Redesigning a minibinder against a Bet v I/Major latex protein domain

The target, a Bet v I/Major latex protein domain-containing protein from Jaapia argillacea MUCL 33604: MVNYAVSATRVIPSHVTKAQAWSALKDSARNPVGFGGITECTILSESENGTELVRKLVRMGKEYTQVVTLFEPTWYKAKSQDPNSEVTIILSSDKEGVNYITFTFHWIHPDVKAGSEQDKQMAAQYEGIVNNAVESAVQSMDGRNKV

The starting design, a 94-residue minibinder: HHGSGRSEDEQIQQAMRQMREAERVLEEYVRRNRNRRDEQELARKMAEMMEEFMRQAIAGVEDPEMREMIMNMFENFFFDLYFSLIRRWRRHHH

Predicted starting complex, target first:
Amino acid sequence: MVNYAVSATRVIPSHVTKAQAWSALKDSARNPVGFGGITECTILSESENGTELVRKLVRMGKEYTQVVTLFEPTWYKAKSQDPNSEVTIILSSDKEGVNYITFTFHWIHPDVKAGSEQDKQMAAQYEGIVNNAVESAVQSMDGRNKV
Amino acid sequence: HHGSGRSEDEQIQQAMRQMREAERVLEEYVRRNRNRRDEQELARKMAEMMEEFMRQAIAGVEDPEMREMIMNMFENFFFDLYFSLIRRWRRHHH
């Protein structure tokens, strides 16, 4: 069994407010198509106050069921049981008012042998994935608020 | 008798070569479709193409554990490749 836990942070462009960044993340929580190769998403249920969603998504022809928890206005997480994974996306600010976005991925692969060739390849893949995902999110936020 | 057949390492390296070919094919597809407006349809087509490469990569692999491992490698490879390609598509065609 191997756990892969990776994170990456990027500065959000100064013309994008924290509220605008949060709005983009909320939209992606309800419609993640285009994120990470997700091709379909169906909301199976939603809590009365909108802070919890159960969504079914399709990626590479496989269906995943995720529980998405929104901690407005600063972060959300998406948790799946099969595969056992959790993605957390966090907005933060420093005391000078610079905004940051952080992605974290945690994946548990019970059948991967530590130190194997598969382990080495997956570790490198997850590091690349988290960096590309946060850059993609910044690009999307920038494009929504360009001017 | 592990020395008479393709080793786990050789099967993984062959799968990696197929992933690299899939990357080249998807890059060309995205380039040819730079004017497409429907991001969701682009995503579906890319996933379908990668899935076909994955099926070809595992077709000659009889060990169920090795098949599952190669499938997981393809899923993670596509996860990363997708972000790279979609960022390029968005930057140049929106």
């Amino acid at each position: 069994m191997v756990n892969y836990a990776v994170s990456a942070t990027r500065v959000i462009p100064s013309h994008v407010t924290k509220a605008q960044a949060w709005s983009a993340l909320k939209d992606s929580a309800r419609n993640p198509v285009g994120f990470g190769g997700i091709t379909e998403c169906t909301i199976l249920s939603e809590s009365e106050n909108g802070t919890e969603l159960v969504r079914k998504l399709v990626r590479m022809g496989k269906e995943y069921t995720q529980v998405v928890t929104l901690f407005e206005p600063t972060w959300y997480k998406a948790k799946s049981q099969d595969p056992n994974s959790e993605v957390t996306i966090i907005l933060s600010s420093d005391k000078e008012g610079v905004n940051y976005i952080t992605f974290t991925f945690h994946w548990i692969h019970p059948d991967v042998k530590a130190g194997s060739e598969q382990d080495k390849q997956m570790a490198a893949q997850y590091e690349g994935i988290v960096n590309n995902a946060v850059e993609s999110a910044v690009q999307s936020m920038d494009g929504r608020n360009k001017v | 008798h592990h020395g008479s057949g393709r080793s786990e390492d050789e099967q993984i390296q062959q799968a990696m070569r197929q992933m690299r070919e899939a990357e080249r094919v998807l890059e060309e597809y995205v380039r040819r479709n730079r004017n497409r407006r429907d991001e969701q349809e682009l995503a579906r087509k890319m996933a379908e193409m990668m899935e076909e490469f994955m099926r070809q990569a595992i077709a000659g692999v009889e060990d169920p554990e090795m098949r599952e491992m190669i499938m997981n490698m393809f899923e993670n490879f596509f996860f990363d490749l997708y972000f790279s390609l979609i960022r390029r598509w968005r930057r140049h065609h929106h």

The site combined a long target helix, from about Glu117 to Ser140, with a glycine-rich loop at Gly34 to Gly37 and a turn around Arg59, Met60 and Lys62. The binder initially met it mainly through its third helix, with help from its second. All structures and outcomes here came from computational prediction rather than measurement, and real binding may differ.

1. The combination p.Ile12Ala + p.Phe78Glu + p.Phe79Met was likely a wash. The binder's Phe78 had rested against the target's Gly37 and Met60, whereas glutamate kept Met60 and formed a salt bridge with Arg59. At binder position 79, methionine retained the target's Gly36 and Ile129 but lost Phe105. Position 12 made no lasting contact either way. The new charge pair may have offset lost aromatic packing, and the starting design remained the current lead.

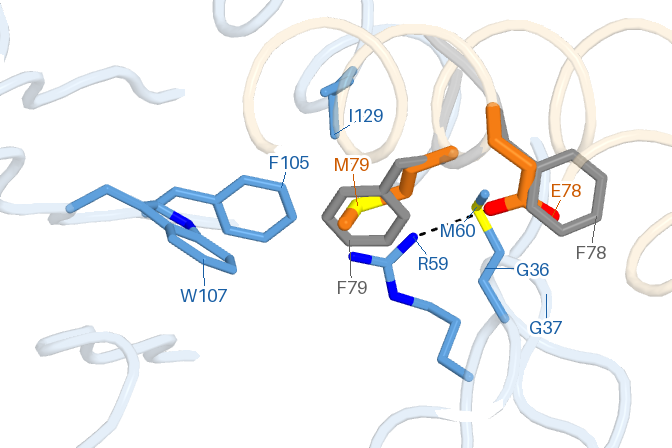
Mutations p.Phe78Glu + p.Phe79Met near the target's Arg59, Met60 and Ile129, with old side chains in gray, new ones in orange and target residues in blue. Each close-up shows one of several predicted models, with close polar atoms joined by dashes; the description keeps to bonds found in a majority of the models.

2. My read of the prediction for p.Met16Ala + p.Tyr82Leu + p.Arg87Ser: probably no real difference in affinity. The binder's Tyr82 had lain along the target's glycine-rich loop, hydrogen bonding to the Gly34 backbone, while leucine reached only Gly36. Ser87 hydrogen bonded to the target's Gln139 but gave up arginine's salt bridge with Glu135, and Ala16 lost a faint touch on the target's Gln121. The contacts did not explain why these losses cost so little. The mutations were dropped.

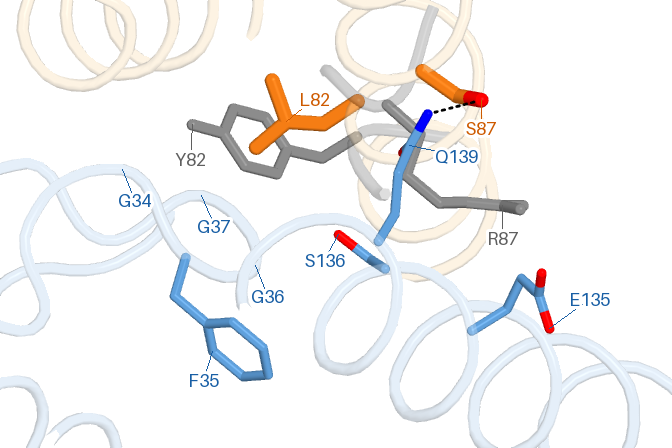
Mutations p.Tyr82Leu + p.Arg87Ser with the target's Gly34 to Gly37, Glu135 and Gln139.

3. Introduced into the current lead, p.Met73Leu produced a large gain in predicted binding. Methionine, in the binder's third helix, had only grazed the target's Gln121 and Gln125. Leucine settled against Gln118 and Met122, and its backbone hydrogen bonded to Gln125. Elsewhere, the binder's Gln13 gained a hydrogen bond to the target's Glu117. A shorter, less flexible hydrophobic side chain plausibly let the helices sit together more snugly. This design became the current lead.

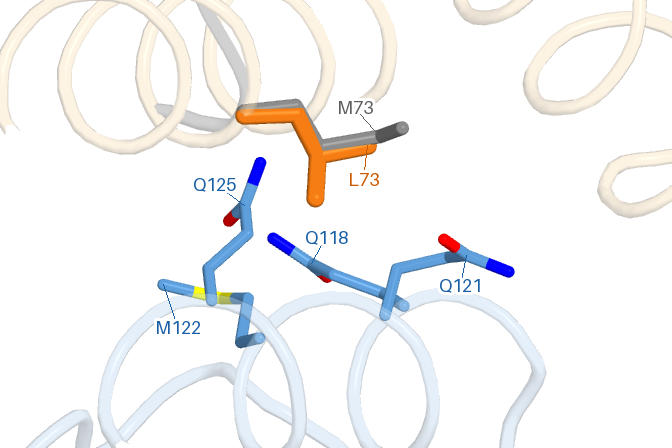
Mutation p.Met73Leu beside the target's Gln118, Gln121, Met122 and Gln125.

4. The binder next received p.Glu68Ser, and predicted binding was about unchanged. Glu68 had been only loosely near the target's Lys62 and Asp111, and serine held no contact. With both a positive and a negative neighbor at the edge of its reach, the glutamate probably contributed little. The mutation was not kept.

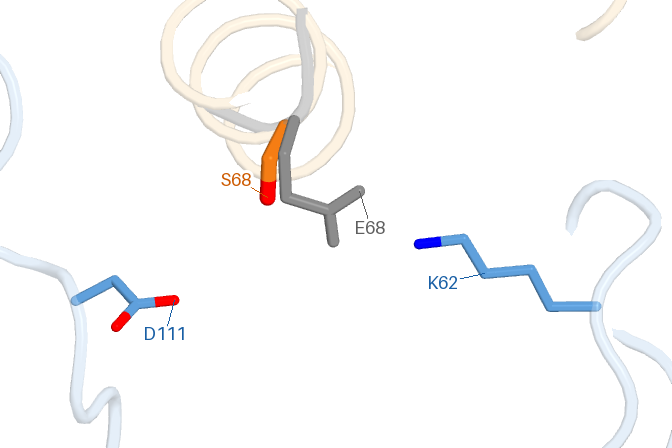
Mutation p.Glu68Ser with the target's Lys62 and Asp111.

5. Carrying p.Met71Glu, the binder formed a modelled interaction that roughly matched the current lead's. Neither side chain at this third-helix position engaged the target, which likely explains why exchanging a hydrophobic residue for a charged one mattered so little. Met71 stayed.

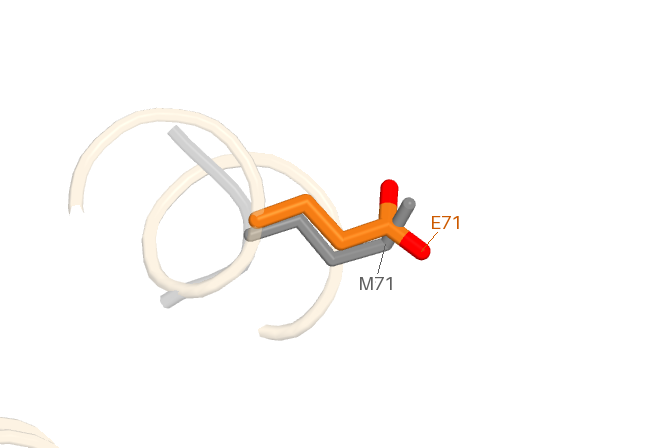
Mutation p.Met71Glu, with no target residue close enough to be drawn.

6. By prediction, p.Met16Val was likely an improvement. In the binder's first helix, methionine and valine both leaned on the target's Gln121, and the only other change was that the binder's Leu73 lost contact with the target's Gln118. The contacts therefore did not account for the gain, though a compact side chain may make the same contact with less flexibility to give up. Val16 joined Leu73 in the current lead.

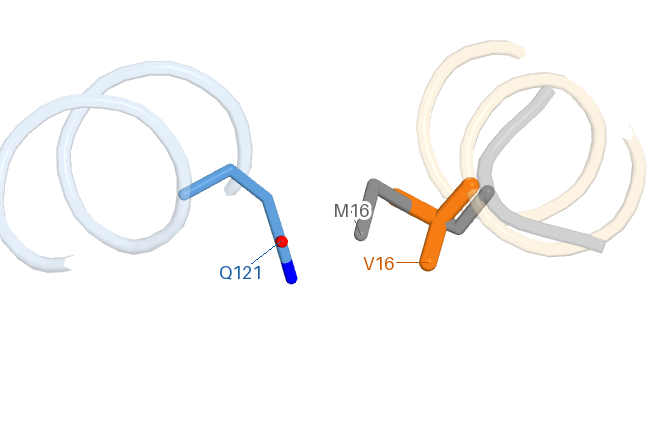
Mutation p.Met16Val next to the target's Gln121.

7. Here was my read on p.Ile12Val + p.Phe79Ile + p.Arg87Ile: probably a gain in predicted affinity. The binder's Val12 added the target's Gln118 to an existing contact with Glu117. Ile79 kept the target's Arg59 and Ile129 while releasing Gly36 and Phe105. Ile87 surrendered arginine's side-chain hydrogen bonds and salt bridge but still nestled among the target's Asn132, Glu135, Ser136 and Gln139.

Around these mutations, the binder's Arg91 took over the salt bridge to the target's Glu135, its Arg90 gained a hydrogen bond to Ser136, and its Asp9 bonded to the Glu117 backbone. Neighbors thus seemed to supply the polar contacts while branched side chains did the packing. No single mutation could be credited, and all three were carried forward.

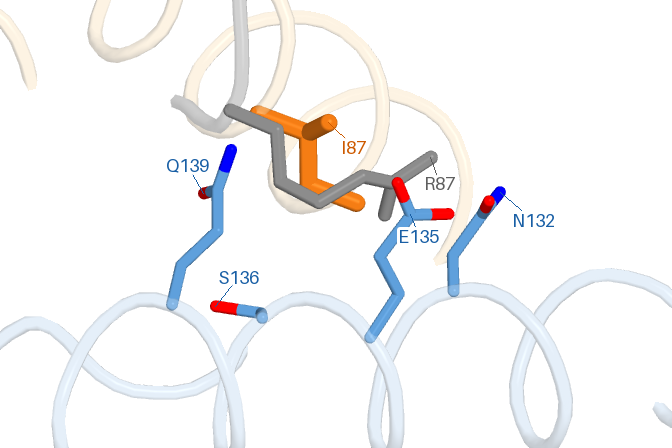
Mutation p.Arg87Ile among the target's Asn132, Glu135, Ser136 and Gln139.

8. Placed in the current lead, p.Arg90Leu produced a loss in predicted binding. The binder's Arg90 had hydrogen bonded to the target's Ser136 and Gln139. Leucine lay against Gln139 and Ser140, but its side chain could form no such bonds, and this polar patch apparently needed them. Farther away, the binder's Asp9 and Val12 also let go of the target's Glu117. Arg90 was retained.

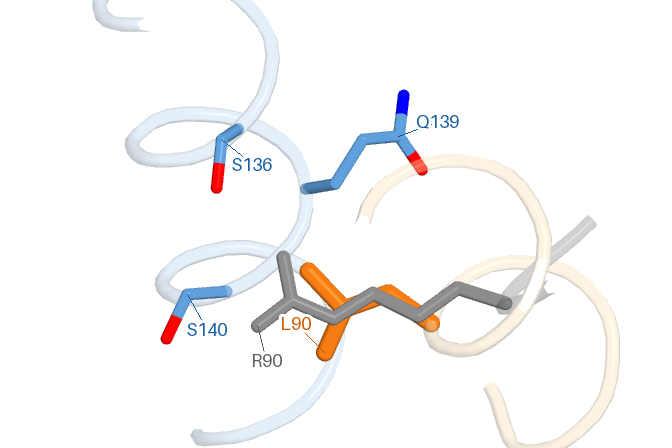
Mutation p.Arg90Leu with the target's Ser136, Gln139 and Ser140.

9. The binder was given p.Leu73Asn + p.Asn76Val + p.Tyr82His, and the predicted outcome was a steep decline. Asn73 lost the backbone hydrogen bond to the target's Gln125 and only skimmed Gln118 and Met122. Val76 gained the target's Met122 but lost Ile129 and asparagine's hydrogen bond to Tyr126. His82 preserved the bond to the target's Gly34 while covering less of the loop. The first helix also slipped off the target's Glu117. Reversing the polarity of binder positions 73 and 76 was a plausible cause, though the effects could not be separated. None was kept.

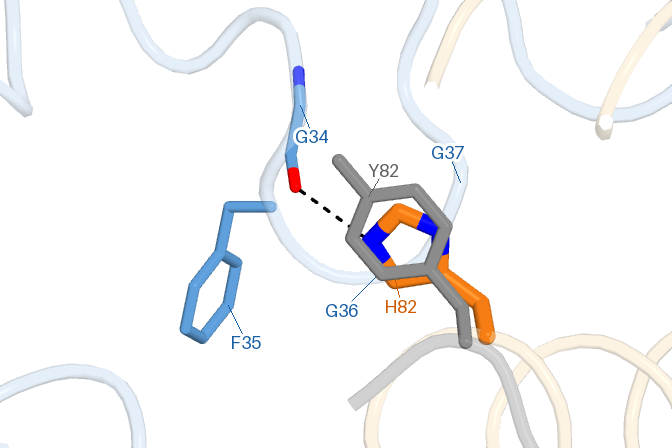
Mutation p.Tyr82His along the target's Gly34 to Gly37.

10. With p.Asp9Glu + p.Tyr82Gln + p.Ile87Glu, the binder's modelled interaction was weaker than the current lead's. Glu9 lost aspartate's backbone bond to the target's Glu117 and brought its charge close to that acidic residue. Glu87 likewise approached the target's Glu135, and lost Asn132 and Ser136. Gln82 traded tyrosine's broad loop coverage for a hydrogen bond to the target's Gly37 backbone. Charge repulsion and thinner packing could both have contributed, and the set was discarded.

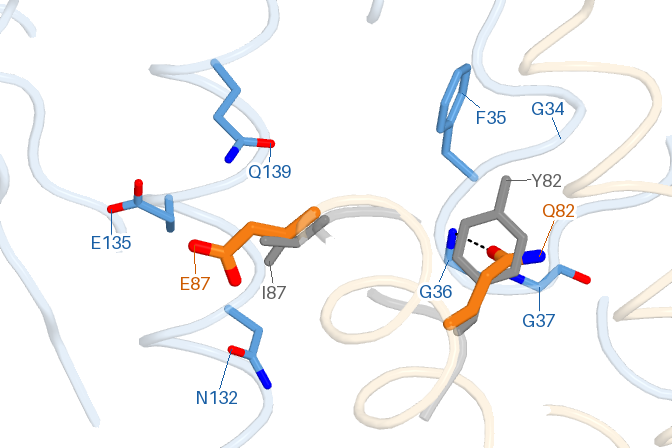
Mutations p.Tyr82Gln + p.Ile87Glu with the target's Gly34 to Gly37, Asn132, Glu135 and Gln139.

11. The mutation p.His94Gln was likely a wash for predicted binding. The binder's terminal histidine had just brushed the target's Lys146, and glutamine found no stable partner. A loose chain end probably had little to offer either way, and the current lead stood.

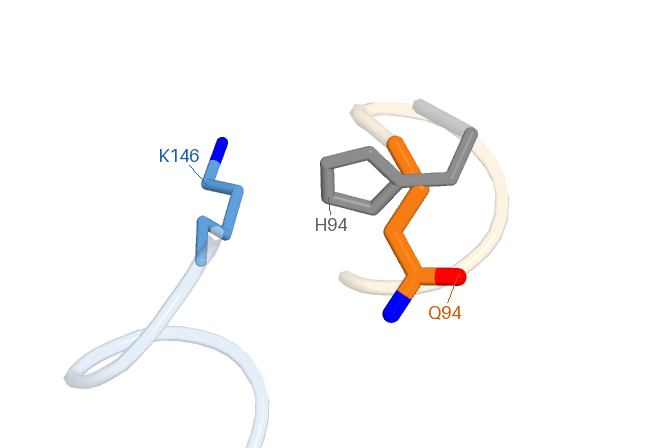
Mutation p.His94Gln near the target's Lys146.

12. My reading of the model for p.Ala47Val + p.Glu52Ala + p.Tyr82Phe: probably no real difference in affinity. In the binder's second helix, Val47 reached the target's Gly37 and Thr39, where alanine had hardly touched Thr39, and position 52 stayed clear of the target. Phe82 covered most of the target's loop but lost Phe35 and the Gly34 hydrogen bond. The binder's Asp9 also lost its bond to the target's Glu117. Either those bonds were dispensable or added packing made up for them. The mutations were not adopted.

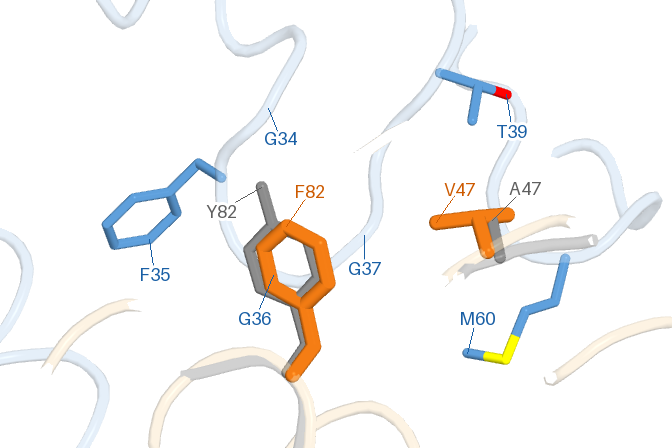
Mutations p.Ala47Val + p.Tyr82Phe with the target's Gly34 to Gly37, Thr39 and Met60.

13. Built into the current lead, p.Asn76Val + p.Phe83Trp + p.Ser84Leu produced a large loss in predicted binding. Val76 again lacked the hydrogen bond to the target's Tyr126 and the contact with Ile129. Trp83 met the same target residues as phenylalanine (Phe35, Gly36, Asn132, Ala133 and Ser136), so its extra bulk found no new partner. Position 84 remained marginal, and the first helix again left the target's Glu117. Val76 was shared with step 9, making it a suspect, but it was never tested alone. The set was dropped.

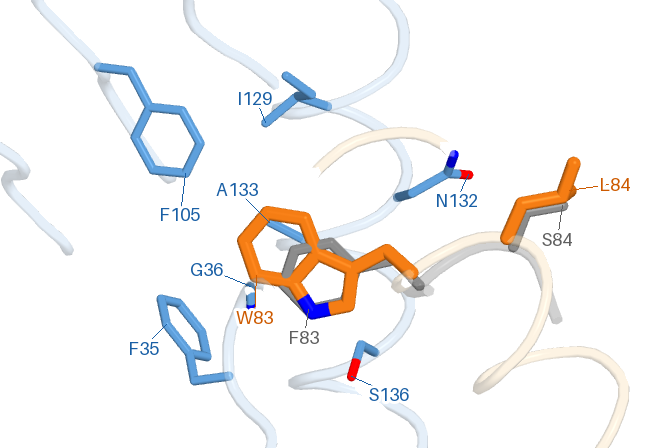
Mutations p.Phe83Trp + p.Ser84Leu with the target's Phe35, Gly36, Asn132, Ala133 and Ser136.

14. One change was made, p.Asp9Gly, and predicted binding declined. The binder's Asp9 had rested on the target's Glu117 and hydrogen bonded to its backbone, and glycine did neither. The binder's Val12 and Val16 lost their target contacts too. Since step 12 had tolerated losing the hydrogen bond, the likelier cause was this wider loosening, perhaps because glycine destabilizes helices. Asp9 stayed.

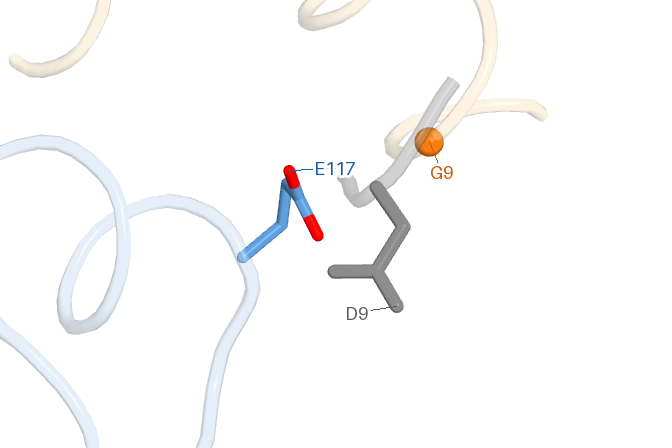
Mutation p.Asp9Gly beside the target's Glu117.

15. Bearing p.Ile87Met, the binder made a predicted interaction about equal to the current lead's. Methionine reproduced isoleucine's contacts with the target's Asn132, Glu135, Ser136 and Gln139, although the binder's Arg91 lost its salt bridge to Glu135. The position seemed to accept either hydrophobic shape, and Ile87 remained.

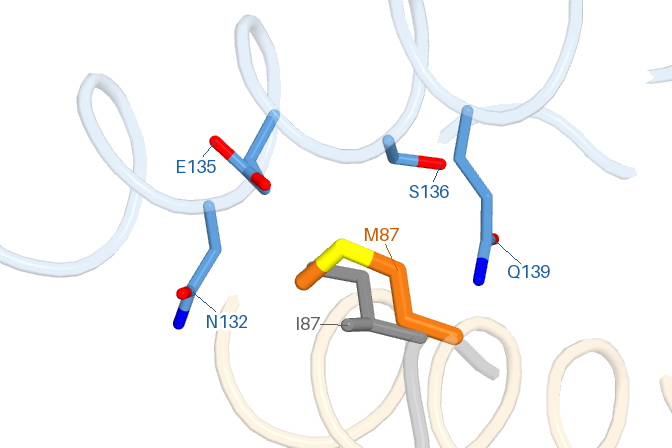
Mutation p.Ile87Met among the target's Asn132, Glu135, Ser136 and Gln139.

16. In the model, p.Glu51Leu was likely a setback. The binder's Glu51, in the second helix, had both lain against the target's Met60 and hydrogen bonded to the Gly61 backbone. Leucine kept only the Met60 contact, suggesting that the exposed backbone of this turn favored a polar partner. The mutation was not kept.

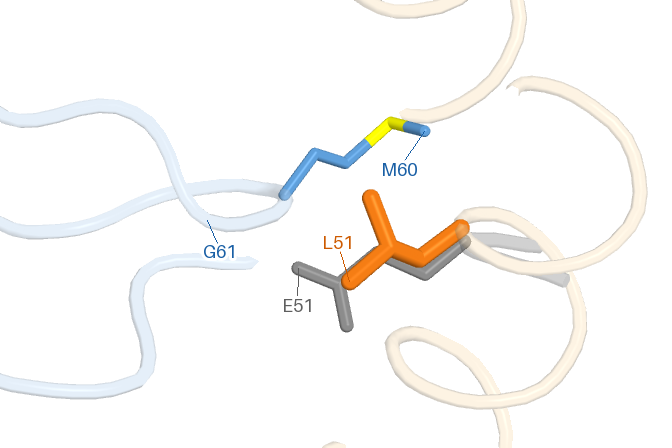
Mutation p.Glu51Leu with the target's Met60 and Gly61.

The best design overall came from step 7 and carried p.Ile12Val + p.Met16Val + p.Met73Leu + p.Phe79Ile + p.Arg87Ile. It had a confidently modelled interface and was predicted to bind far better than the start.

Its sequence: HHGSGRSEDEQVQQAVRQMREAERVLEEYVRRNRNRRDEQELARKMAEMMEEFMRQAIAGVEDPEMREMIMNLFENFFIDLYFSLIIRWRRHHH

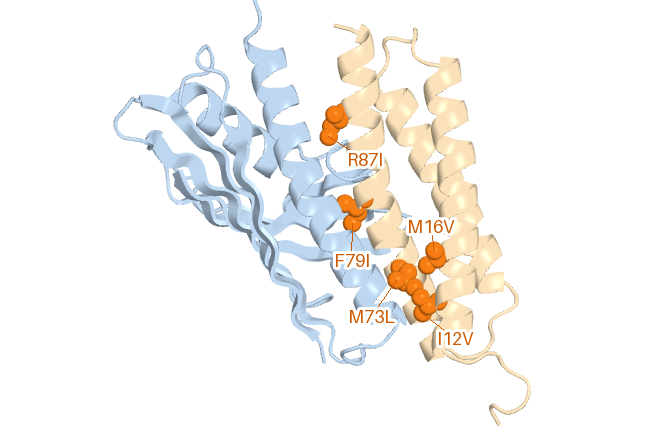
The whole final complex, with the target in pale blue, the binder in pale orange and the side chains that differ from the start as orange spheres.

What did this target want? Along its long helix, the predictions favored compact hydrophobic side chains on the binder: above all leucine at 73, then valine at 16, and, as a group, valine at 12 with isoleucine at 79 and 87. Methionine served equally at 87. The binder's Phe78, Tyr82 and Phe83 covered the target's glycine-rich loop, though 78 and 82 tolerated some replacements in combination. The target's Met60 was cradled by the binder's Met50, Met54 and Phe78, with Glu75 pairing with the target's Arg59 and Lys62 nearby.

The predictions also favored keeping particular polar binder residues: Asp9 at the target's Glu117, Glu51 at Gly61, Arg90 at Ser136 and Gln139, and probably Asn76 at Tyr126. They argued against leucine at binder positions 51 or 90 and glycine at 9. Less certainly, since the evidence came from combined mutations, they disfavored valine at 76, asparagine at 73, tryptophan at 83, histidine or glutamine at 82, and glutamates that crowded the target's Glu117 or Glu135.